The starting design is a 123-residue nanobody set against a largely helical face of a SnoaL-like domain-containing protein from Pseudomonadota. All structures and binding outcomes here are computed, not measured.

Target sequence: MTEAANRAVVERYARAWEAGDLAALRACYHPDFTLHYFGDHSLAGDHVGLAAALAALVEVSRRTRRRLVRIIDVMAGPERAAVIAREAFERDGVVAELDRVLVYRIADDLLVECWVHDGDQALVDSFLRD

Starting nanobody: EVQLLESGGGEVQPGGSLRLSCAASGFTFSDYRMSWYRQAPGKQREWVSTIRWDGKIFYAESVKGRFTISRDNAKNTLYLQMSSLRAEDTAVYYCAKQHPSPDLLNLEEYAYWGQGTLVTVKP

The predicted pose of the binder on its target:
Amino acid sequence: MTEAANRAVVERYARAWEAGDLAALRACYHPDFTLHYFGDHSLAGDHVGLAAALAALVEVSRRTRRRLVRIIDVMAGPERAAVIAREAFERDGVVAELDRVLVYRIADDLLVECWVHDGDQALVDSFLRD
Amino acid sequence: EVQLLESGGGEVQPGGSLRLSCAASGFTFSDYRMSWYRQAPGKQREWVSTIRWDGKIFYAESVKGRFTISRDNAKNTLYLQMSSLRAEDTAVYYCAKQHPSPDLLNLEEYAYWGQGTLVTVKP
Repeated sequence: MTEAANRAVVERYARAWEAGDLAALRACYHPDFTLHYFGDHSLAGDHVGLAAALAALVEVSRRTRRRLVRIIDVMAGPERAAVIAREAFERDGVVAELDRVLVYRIADDLLVECWVHDGDQALVDSFLRD
Repeated sequence: EVQLLESGGGEVQPGGSLRLSCAASGFTFSDYRMSWYRQAPGKQREWVSTIRWDGKIFYAESVKGRFTISRDNAKNTLYLQMSSLRAEDTAVYYCAKQHPSPDLLNLEEYAYWGQGTLVTVKP
């Protein structure tokens, strides 16, 4: 994929995410999509295939009431693209804002892989504990 | 229980205007992203517009400049002011409560829909 092609895909995704355009969001994902979530919690690891990746993200949202504060920036190169997003987590009366870097691999103009990199992994782990 | 009740639909001539309302209850309205969707006969439901809890607004390209979304948090009500209506705007319009962060395809568990209100723009 070229940098320009990767940029177009990730920009379309980020706009659909901010807008809550469900059809556009769904259309961004490759059916083989894999989510890589890091840390020391039950949702950490590799979630292979779109169904498993979605189930993991649903559970993250259920535990944390996760919400998008804003898209900070979008970046693209020839092999990867990235979205820097500020999100807010809430659990047990504690609210925290988190900056996350979502690194994507793109194939066939679709998101096929994502690595979720958190600036404060320990804080994320505390919100995602069982 | 989350409830969303759309109203304000009807028949209009091309170029006409309508104002849709959505009365919301069963949740803290001001905390949530609210959206309008529409579904024409025989077509899939399509996104129209969103207003976030922080007031940020987004429109589908097909309605930009003609439709205005707004909310009144004191009345728990979402609005869609439609102007310069065209035949292709004919659809059932749905109010939707969205999860605040609708990334990926998990939105069906966190999105709630009203029963819809019909807008008919005469040929």

Numbering is sequential along each chain and follows no antibody scheme. The binder's framework residues Tyr37 and Trp47, with Thr50 and Phe58 of CDR2, gather around target residues Glu18 to Leu22, and Arg33 of CDR1 hydrogen-bonds to the backbone of target Trp17. Also in CDR2, Lys56 forms a salt bridge with target Glu18, Arg52 bonds to the backbone of target Leu68 and Val69, and Trp53 rests on target Arg67. CDR3 stretches from target Arg66 and Arg67 to a hydrophobic patch that includes target Leu25, Leu54 and Leu57.

All substitutions are in the binder. Each mutant is built on and compared with the template, the best design up to that point.

## Mutant 1: CDR2 and CDR3

With Lys56→Arg/Phe58→Asp/Tyr110→Ile, predicted binding is far weaker than the template's. Lys56 pairs with target Glu18, Phe58 lies against target Glu18 and Ala19, and Tyr110 has no consistent partner. The mutant cannot be placed reliably. Arginine preserves the charge at 56, so aspartate is the likelier problem, replacing an aromatic face with an acid beside another acid.

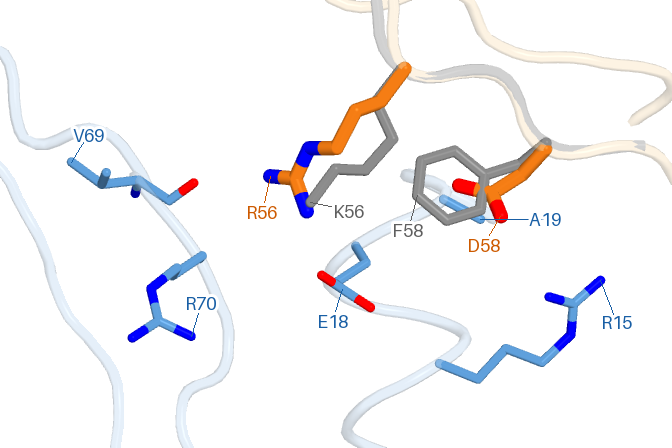
Lys56→Arg/Phe58→Asp laid onto the template's pose near target Glu18 and Ala19, with old side chains gray, new ones orange and target residues blue. Only one of the repeated predictions is pictured each time, with dashes for its possible hydrogen bonds; only those that persist from model to model count as bonds in the text.

## Mutant 2: two tyrosines in CDR3

Against the template, Pro100→Tyr/Leu105→Tyr is predicted to leave binding about the same. Position 100 exchanges packing against target Arg67 for target Arg65. Tyr105 keeps the contact with target Leu54 and adds a backbone hydrogen bond to target Arg26. Both rings seem to be accommodated without net benefit, and neither is kept.

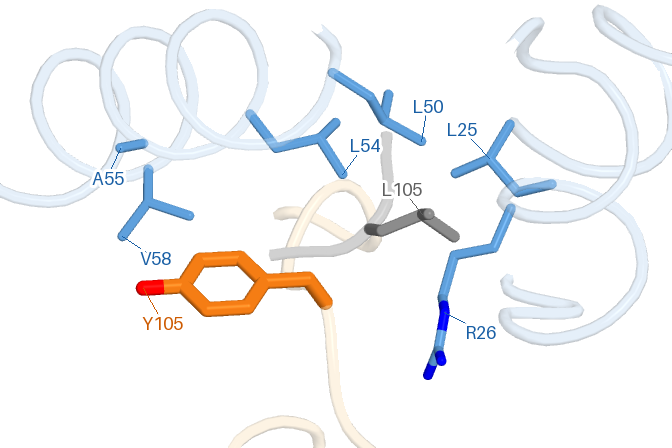
Leu105→Tyr beside target Arg26, Leu50 and Leu54.

## Mutant 3: the start of CDR3

Binding-wise, the Gln98→Arg/His99→Phe mutant is predicted to be severely impaired. In the template, Gln98 only grazes target Gly20 and Leu22, as His99 does target Ser61 and Arg66. The mutant has no dependable pose. Such light contacts hardly explain the loss; crowding or a change in loop shape might.

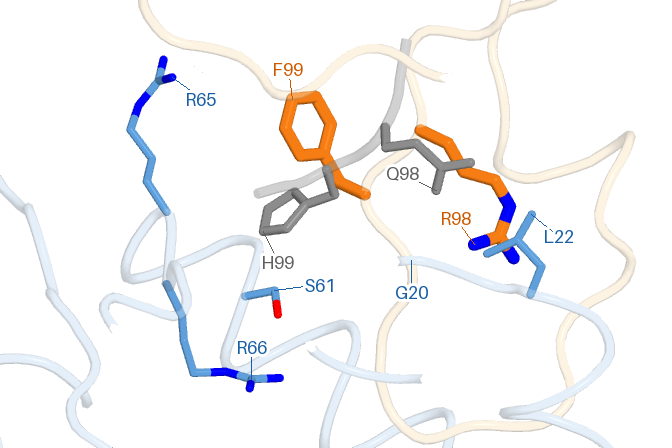
Gln98→Arg/His99→Phe overlaid on the template's pose, near target Gly20, Leu22, Ser61 and Arg66.

## Mutant 4: the CDR2 loop

The binder bearing Arg52→Asn/Asp54→Ile is expected to engage the target less tightly than the template does. Arg52 hydrogen-bonds to the backbone of target Leu68 and Val69, while Asp54 just brushes the latter. The mutant's placement is uncertain. Asparagine is probably too short to reach that strand, though isoleucine could also disturb the loop.

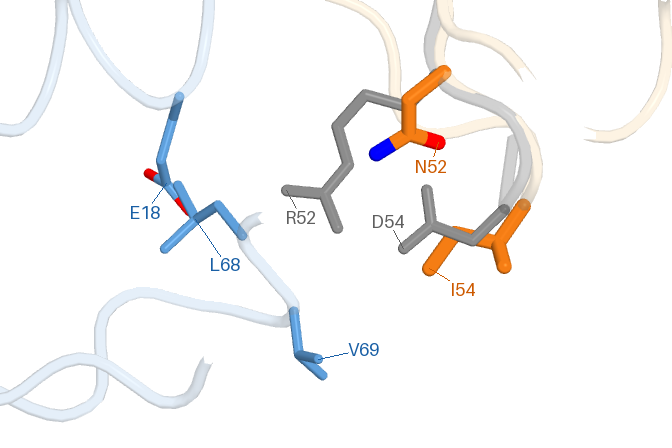
Arg52→Asn/Asp54→Ile set on the template's pose beside target Leu68 and Val69.

## Mutant 5: positions 101 and 109

The model suggests that Ser101→Trp/Glu109→Asp leaves affinity higher than before. Ser101 hydrogen-bonds to target Trp17, Arg66 and Glu87; Trp101 instead lies across target Val58, Ser61, Arg62 and Arg65. Position 109 loses a faint contact with target Val58. Covering the helix with a broad ring plausibly outweighs the lost hydrogen bonds, although the substitutions are not tested separately. Both enter the template.

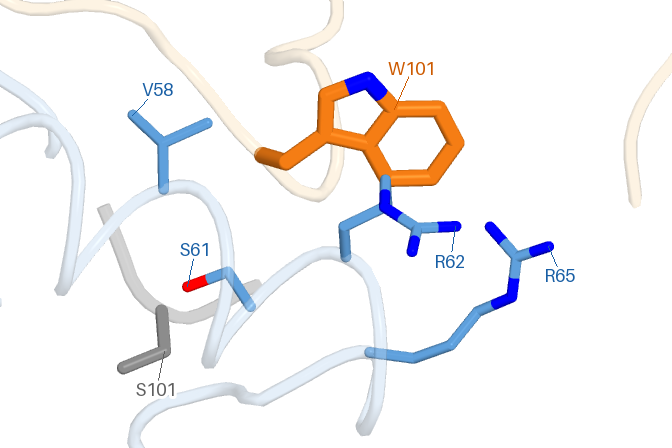
Ser101→Trp against target Val58, Ser61, Arg62 and Arg65, with the old binder laid onto the new pose.

## Mutant 6: positions 98, 103 and 105

For Gln98→Tyr/Asp103→Trp/Leu105→Arg, computed binding is much weaker than the template's. Gln98 now hydrogen-bonds to the backbone of target Gly20, Asp103 skims target Val58, and Leu105 sits against target Ala51 and Leu54. No trustworthy pose emerges for the mutant. Tyrosine may not fit where glutamine bonds, and arginine would bring charge to a nonpolar patch.

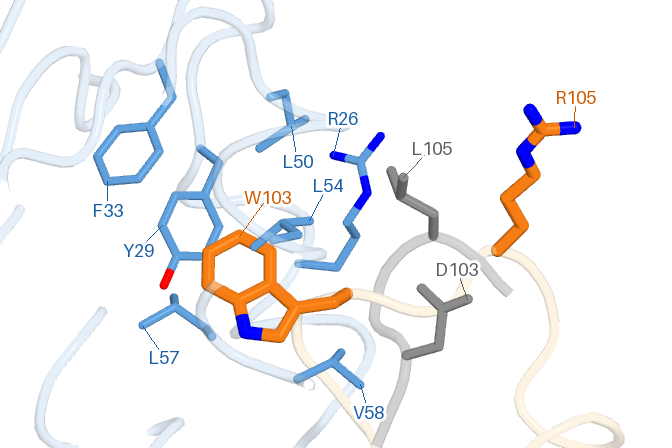
Asp103→Trp/Leu105→Arg superposed on the template's pose, near target Arg26, Leu54 and Val58.

## Mutant 7: positions 101, 102 and 110

Against the template, Trp101→Phe/Pro102→Phe/Tyr110→Leu is predicted to make a poorer binder. Phe101 meets target Leu57 and Arg66 in place of tryptophan's partners, position 102 stays marginal, and Leu110 loses tyrosine's contact with target Leu22. Binder Leu105 also shifts from target Ala51 to Ala55, suggesting that the loop as a whole settles less favorably.

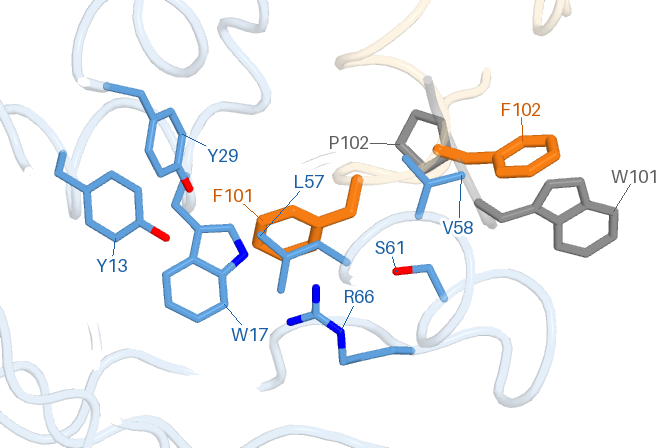
Trp101→Phe/Pro102→Phe near target Leu57, Val58, Ser61 and Arg66, with the old binder laid onto the new pose.

## Mutant 8: positions 50, 101 and 105

The Thr50→Tyr/Trp101→Gln/Leu105→Trp mutant is greatly impaired in modelled binding. Three contacts change at once: Thr50's hydrogen bond to the backbone of target Ala19, Trp101's cover of the target helix, and Leu105's fit against target Ala51 and Leu54. Without a reliable pose, crowding at 50 or 105 and loss of the ring at 101 all remain possible causes.

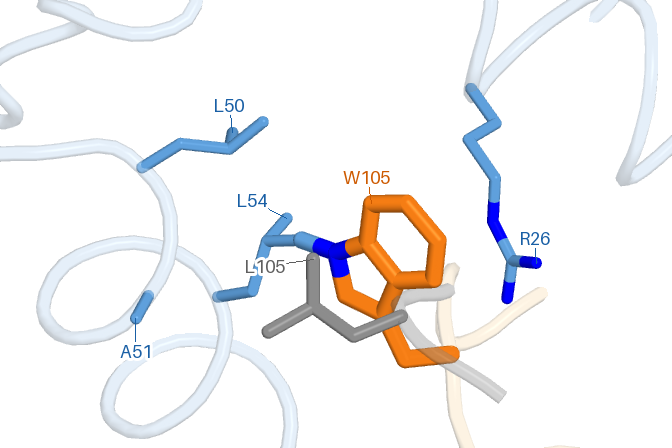
Leu105→Trp with target Arg26, Leu50, Ala51 and Leu54.

## Mutant 9: polar side chains in CDR3

The binder bearing Trp101→Lys/Leu104→Asn is predicted to hold the target far less tightly than the template does. Leu104 nestles among target Leu25, Arg26 and Leu54, a mostly hydrophobic site ill suited to asparagine. Lysine would put a positive charge where Trp101 meets target Arg62 and Arg65. Either could contribute, but the mutant's position is unresolved.

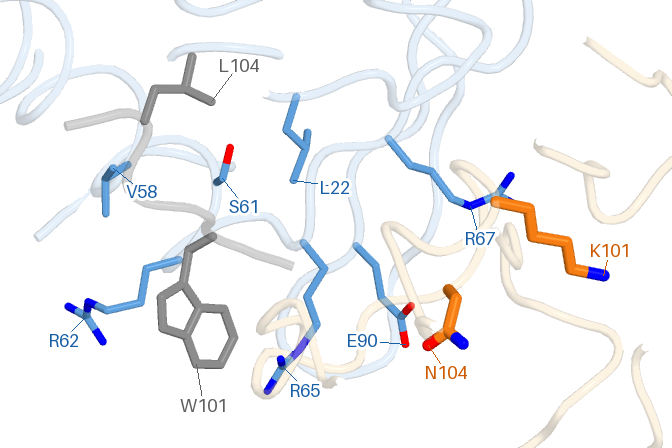
Trp101→Lys/Leu104→Asn laid onto the template's pose, with target Leu22, Val58, Arg62 and Arg65.

## Mutant 10: CDR1 and CDR3

The model suggests that Phe29→Ile/Gln98→Arg/Trp101→Phe leaves affinity much lower than before. Phe29 has no stable target contact, whereas Gln98 engages target Gly20 and Leu22 and Trp101 covers the helix. No convincing pose is found. As in mutants 3 and 6, a larger residue at 98 accompanies a large loss, hinting at limited room there, though it never changes alone.

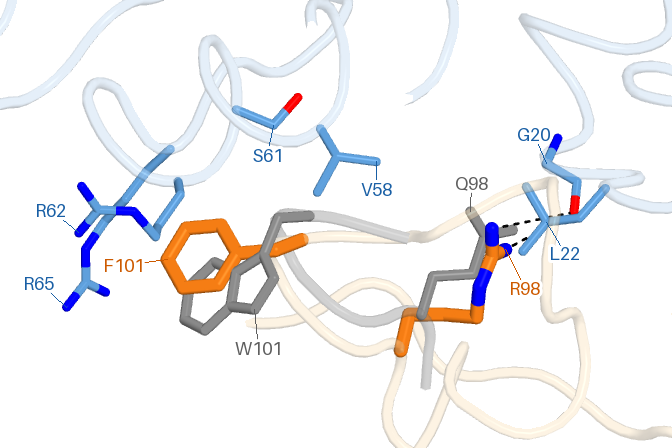
Gln98→Arg/Trp101→Phe with target Gly20, Leu22, Ser61 and Arg62.

## Mutant 11: positions 101 and 107

With Trp101→Tyr/Leu107→Ile, predicted binding is stronger than the template's. Tyr101 retains target Val58, Ser61 and Arg62 but gives up target Arg65, and position 107 loses a glancing contact with target Ala23. The contacts do not explain the gain, although a hydroxyl-bearing ring may suit this partly polar surface. Both substitutions are carried forward.

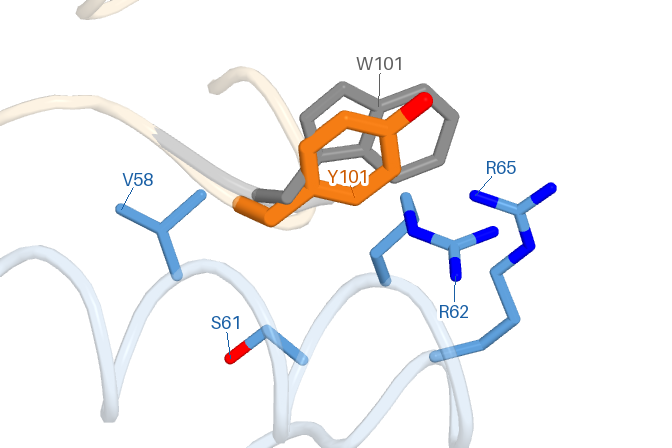
Trp101→Tyr beside target Val58, Ser61, Arg62 and Arg65.

## Mutant 12: changes of charge

Against the template, Lys56→Ile/Pro100→Glu/Tyr101→Arg is predicted to make a better binder. Ile56 loses the salt bridge to target Glu18. Arg101 trades tyrosine's helix contacts for hydrogen bonds to target Tyr13 and Tyr29, and lies against target Arg66 despite their like charges. Glu100 only brushes target Arg66 and Arg67 but may temper that repulsion. The new bonds could offset the costs, and all three substitutions join the template.

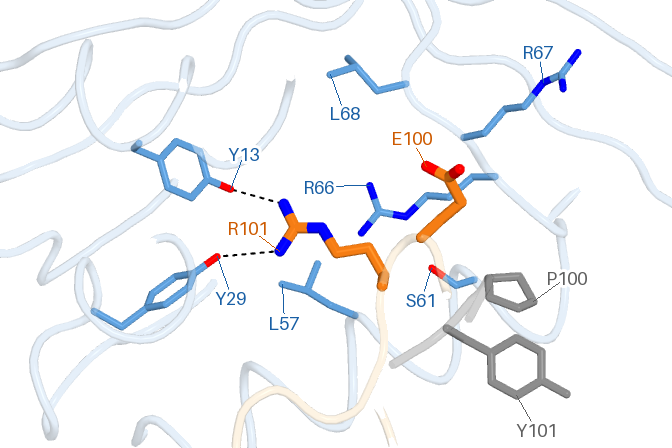
Pro100→Glu/Tyr101→Arg among target Tyr13, Tyr29, Arg66 and Arg67.

## Mutant 13: positions 100 and 101

Binding-wise, Glu100→Pro/Arg101→Ser is computed to be heavily impaired. Restoring these starting residues removes arginine's bonds to target Tyr13 and Tyr29, along with the acid near target Arg66 and Arg67, and no clear pose remains. The same pair supports a pose in the starting design, so context probably matters, perhaps including the absence of binder Lys56.

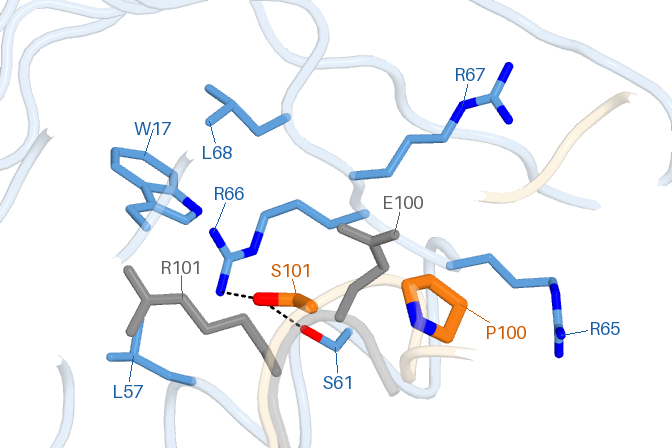
Glu100→Pro/Arg101→Ser near target Trp17, Arg65, Arg66 and Arg67.

## Mutant 14: position 50 and the leucine pair

The binder bearing Thr50→Val/Leu104→Tyr/Leu105→Phe is expected to engage the target far less tightly than the template does. Val50 still touches target Ala19 but lacks the hydroxyl to bond to its backbone. Leu104 contacts target Leu22, Leu25, Arg26 and Leu54, whereas Tyr104 scarcely reaches the arginine. Phe105 keeps most partners but loses target Leu50, and binder Tyr37 loses its bond to target Gly20. Poorer packing and lost hydrogen bonds probably both contribute.

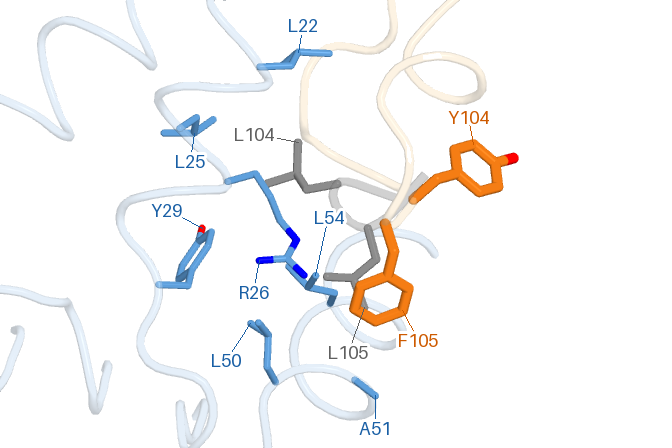
Leu104→Tyr/Leu105→Phe with target Leu22, Leu25, Arg26, Leu50 and Leu54.

## Mutant 15: both ends of CDR2

The model suggests that Thr50→Phe/Phe58→His leaves affinity far lower than before. Both original residues press against target Ala19, with Thr50 bonding to its backbone. The mutant cannot be positioned with confidence. Phenylalanine at 50 cannot make that bond and may be too bulky, while histidine offers a smaller, more polar face at 58.

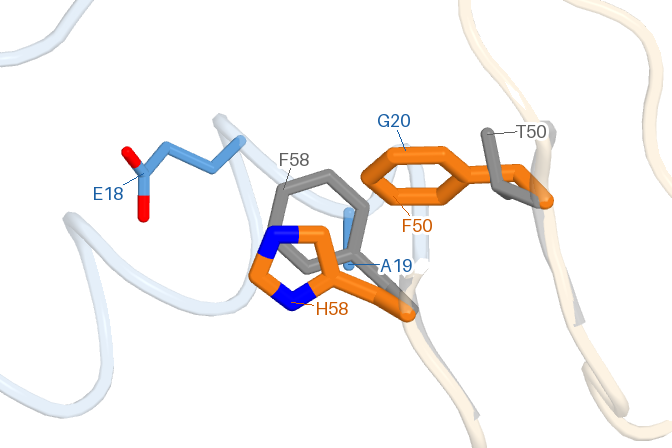
Thr50→Phe/Phe58→His overlaid on the template's pose at target Glu18, Ala19 and Gly20.

## Mutant 16: positions 58 and 103

For Phe58→Arg/Asp103→Phe, modelled binding is much weaker than the template's. Phe58 covers target Glu18 and Ala19, while Asp103 hardly meets target Val58. Arginine might in principle pair with that glutamate, but no reliable pose supports this. Together with mutants 1 and 15, the result suggests that phenylalanine's packing matters more than charge, though Phe103 may share the blame.

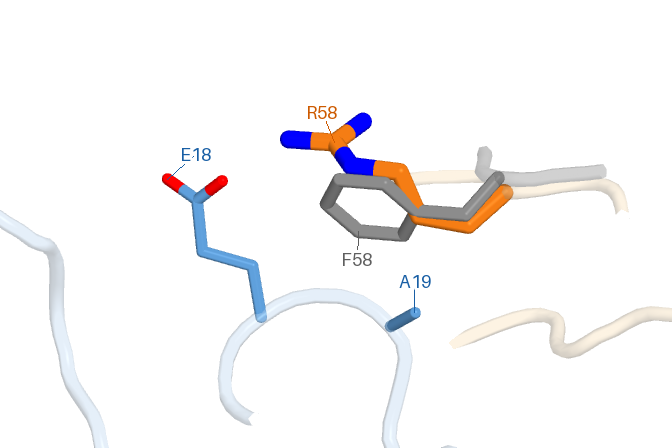
Phe58→Arg beside target Glu18 and Ala19.

## Mutant 17: a substitution in each CDR

Against the template, Phe29→Val/Ile56→Lys/Arg101→Tyr is predicted to make a better binder. Position 29 still has no steady partner. Lys56 now hydrogen-bonds to the backbone of target Val69, and Tyr101 rests on target Ser61 and Arg62, giving up arginine's hydrogen bonds and its like-charge approach to target Arg66. Binder Glu100 gains salt bridges to target Arg65 and Arg67, and binder Arg33 gains contact with target Gly20. These gains apparently outweigh the loss of Tyr37's bond to target Gly20 and Gln98's contact with target Leu22. All three substitutions are kept.

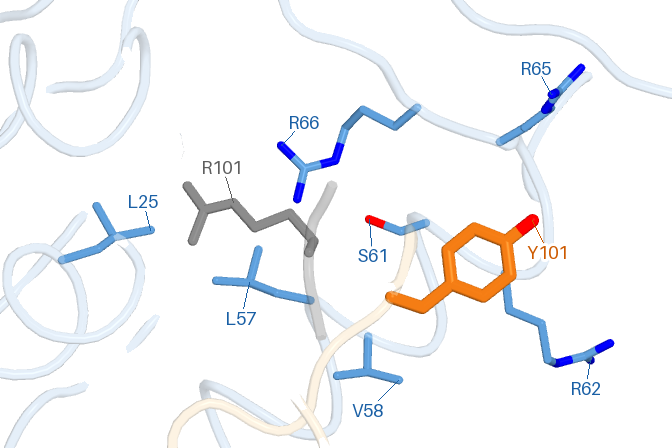
Arg101→Tyr near target Ser61, Arg62, Arg65 and Arg66.

## The resulting design

Mutant 17 is the best design overall, with a confidently modelled interface and far stronger predicted binding than the start. Its net substitutions are Phe29→Val/Pro100→Glu/Ser101→Tyr/Leu107→Ile/Glu109→Asp.

Final sequence: EVQLLESGGGEVQPGGSLRLSCAASGFTVSDYRMSWYRQAPGKQREWVSTIRWDGKIFYAESVKGRFTISRDNAKNTLYLQMSSLRAEDTAVYYCAKQHEYPDLLNIEDYAYWGQGTLVTVKP

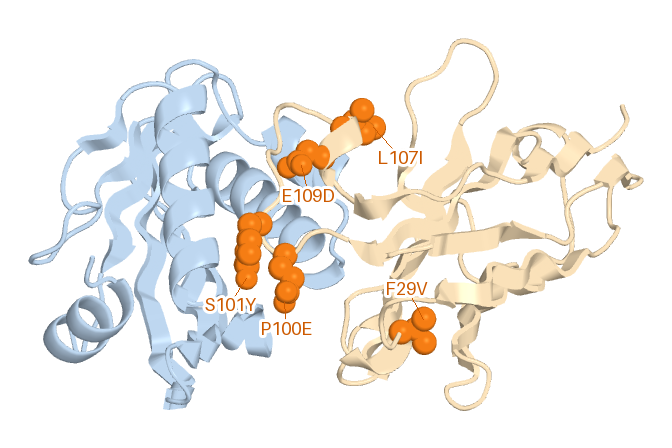
The whole final complex, with the target pale blue, the binder pale orange and side chains that differ from the start as orange spheres.

## What the target asks of a binder

Because substitutions always come in groups, preferences at single positions are inferences. The predictions favor a close fit around target Glu18 to Asp21: a small hydroxyl side chain at binder position 50 and glutamine at 98 for backbone hydrogen bonds, with Trp47 and Phe58 for aromatic packing. They also favor the binder's long, basic Arg52 reaching the backbone of target Leu68 and Val69. Binder Lys56 joins it but appears dispensable in some settings.

In CDR3, the predictions favor leucines at 104 and 105 against the hydrophobic patch around target Leu54, although tyrosine at 105 is tolerated in the starting context. Glutamate at 100 complements target Arg65 and Arg67, alongside tyrosine at 101 on the neighboring helix. Tryptophan and arginine at 101 also appear in improved designs. Binder Val29, Ile107 and Asp109 make no steady target contact and may simply be passengers.

The predictions disfavor mutants that enlarge binder positions 50 or 98, replace Phe58 with a polar or charged residue, shorten Arg52, put asparagine or tyrosine at 104, or bring charge to 105.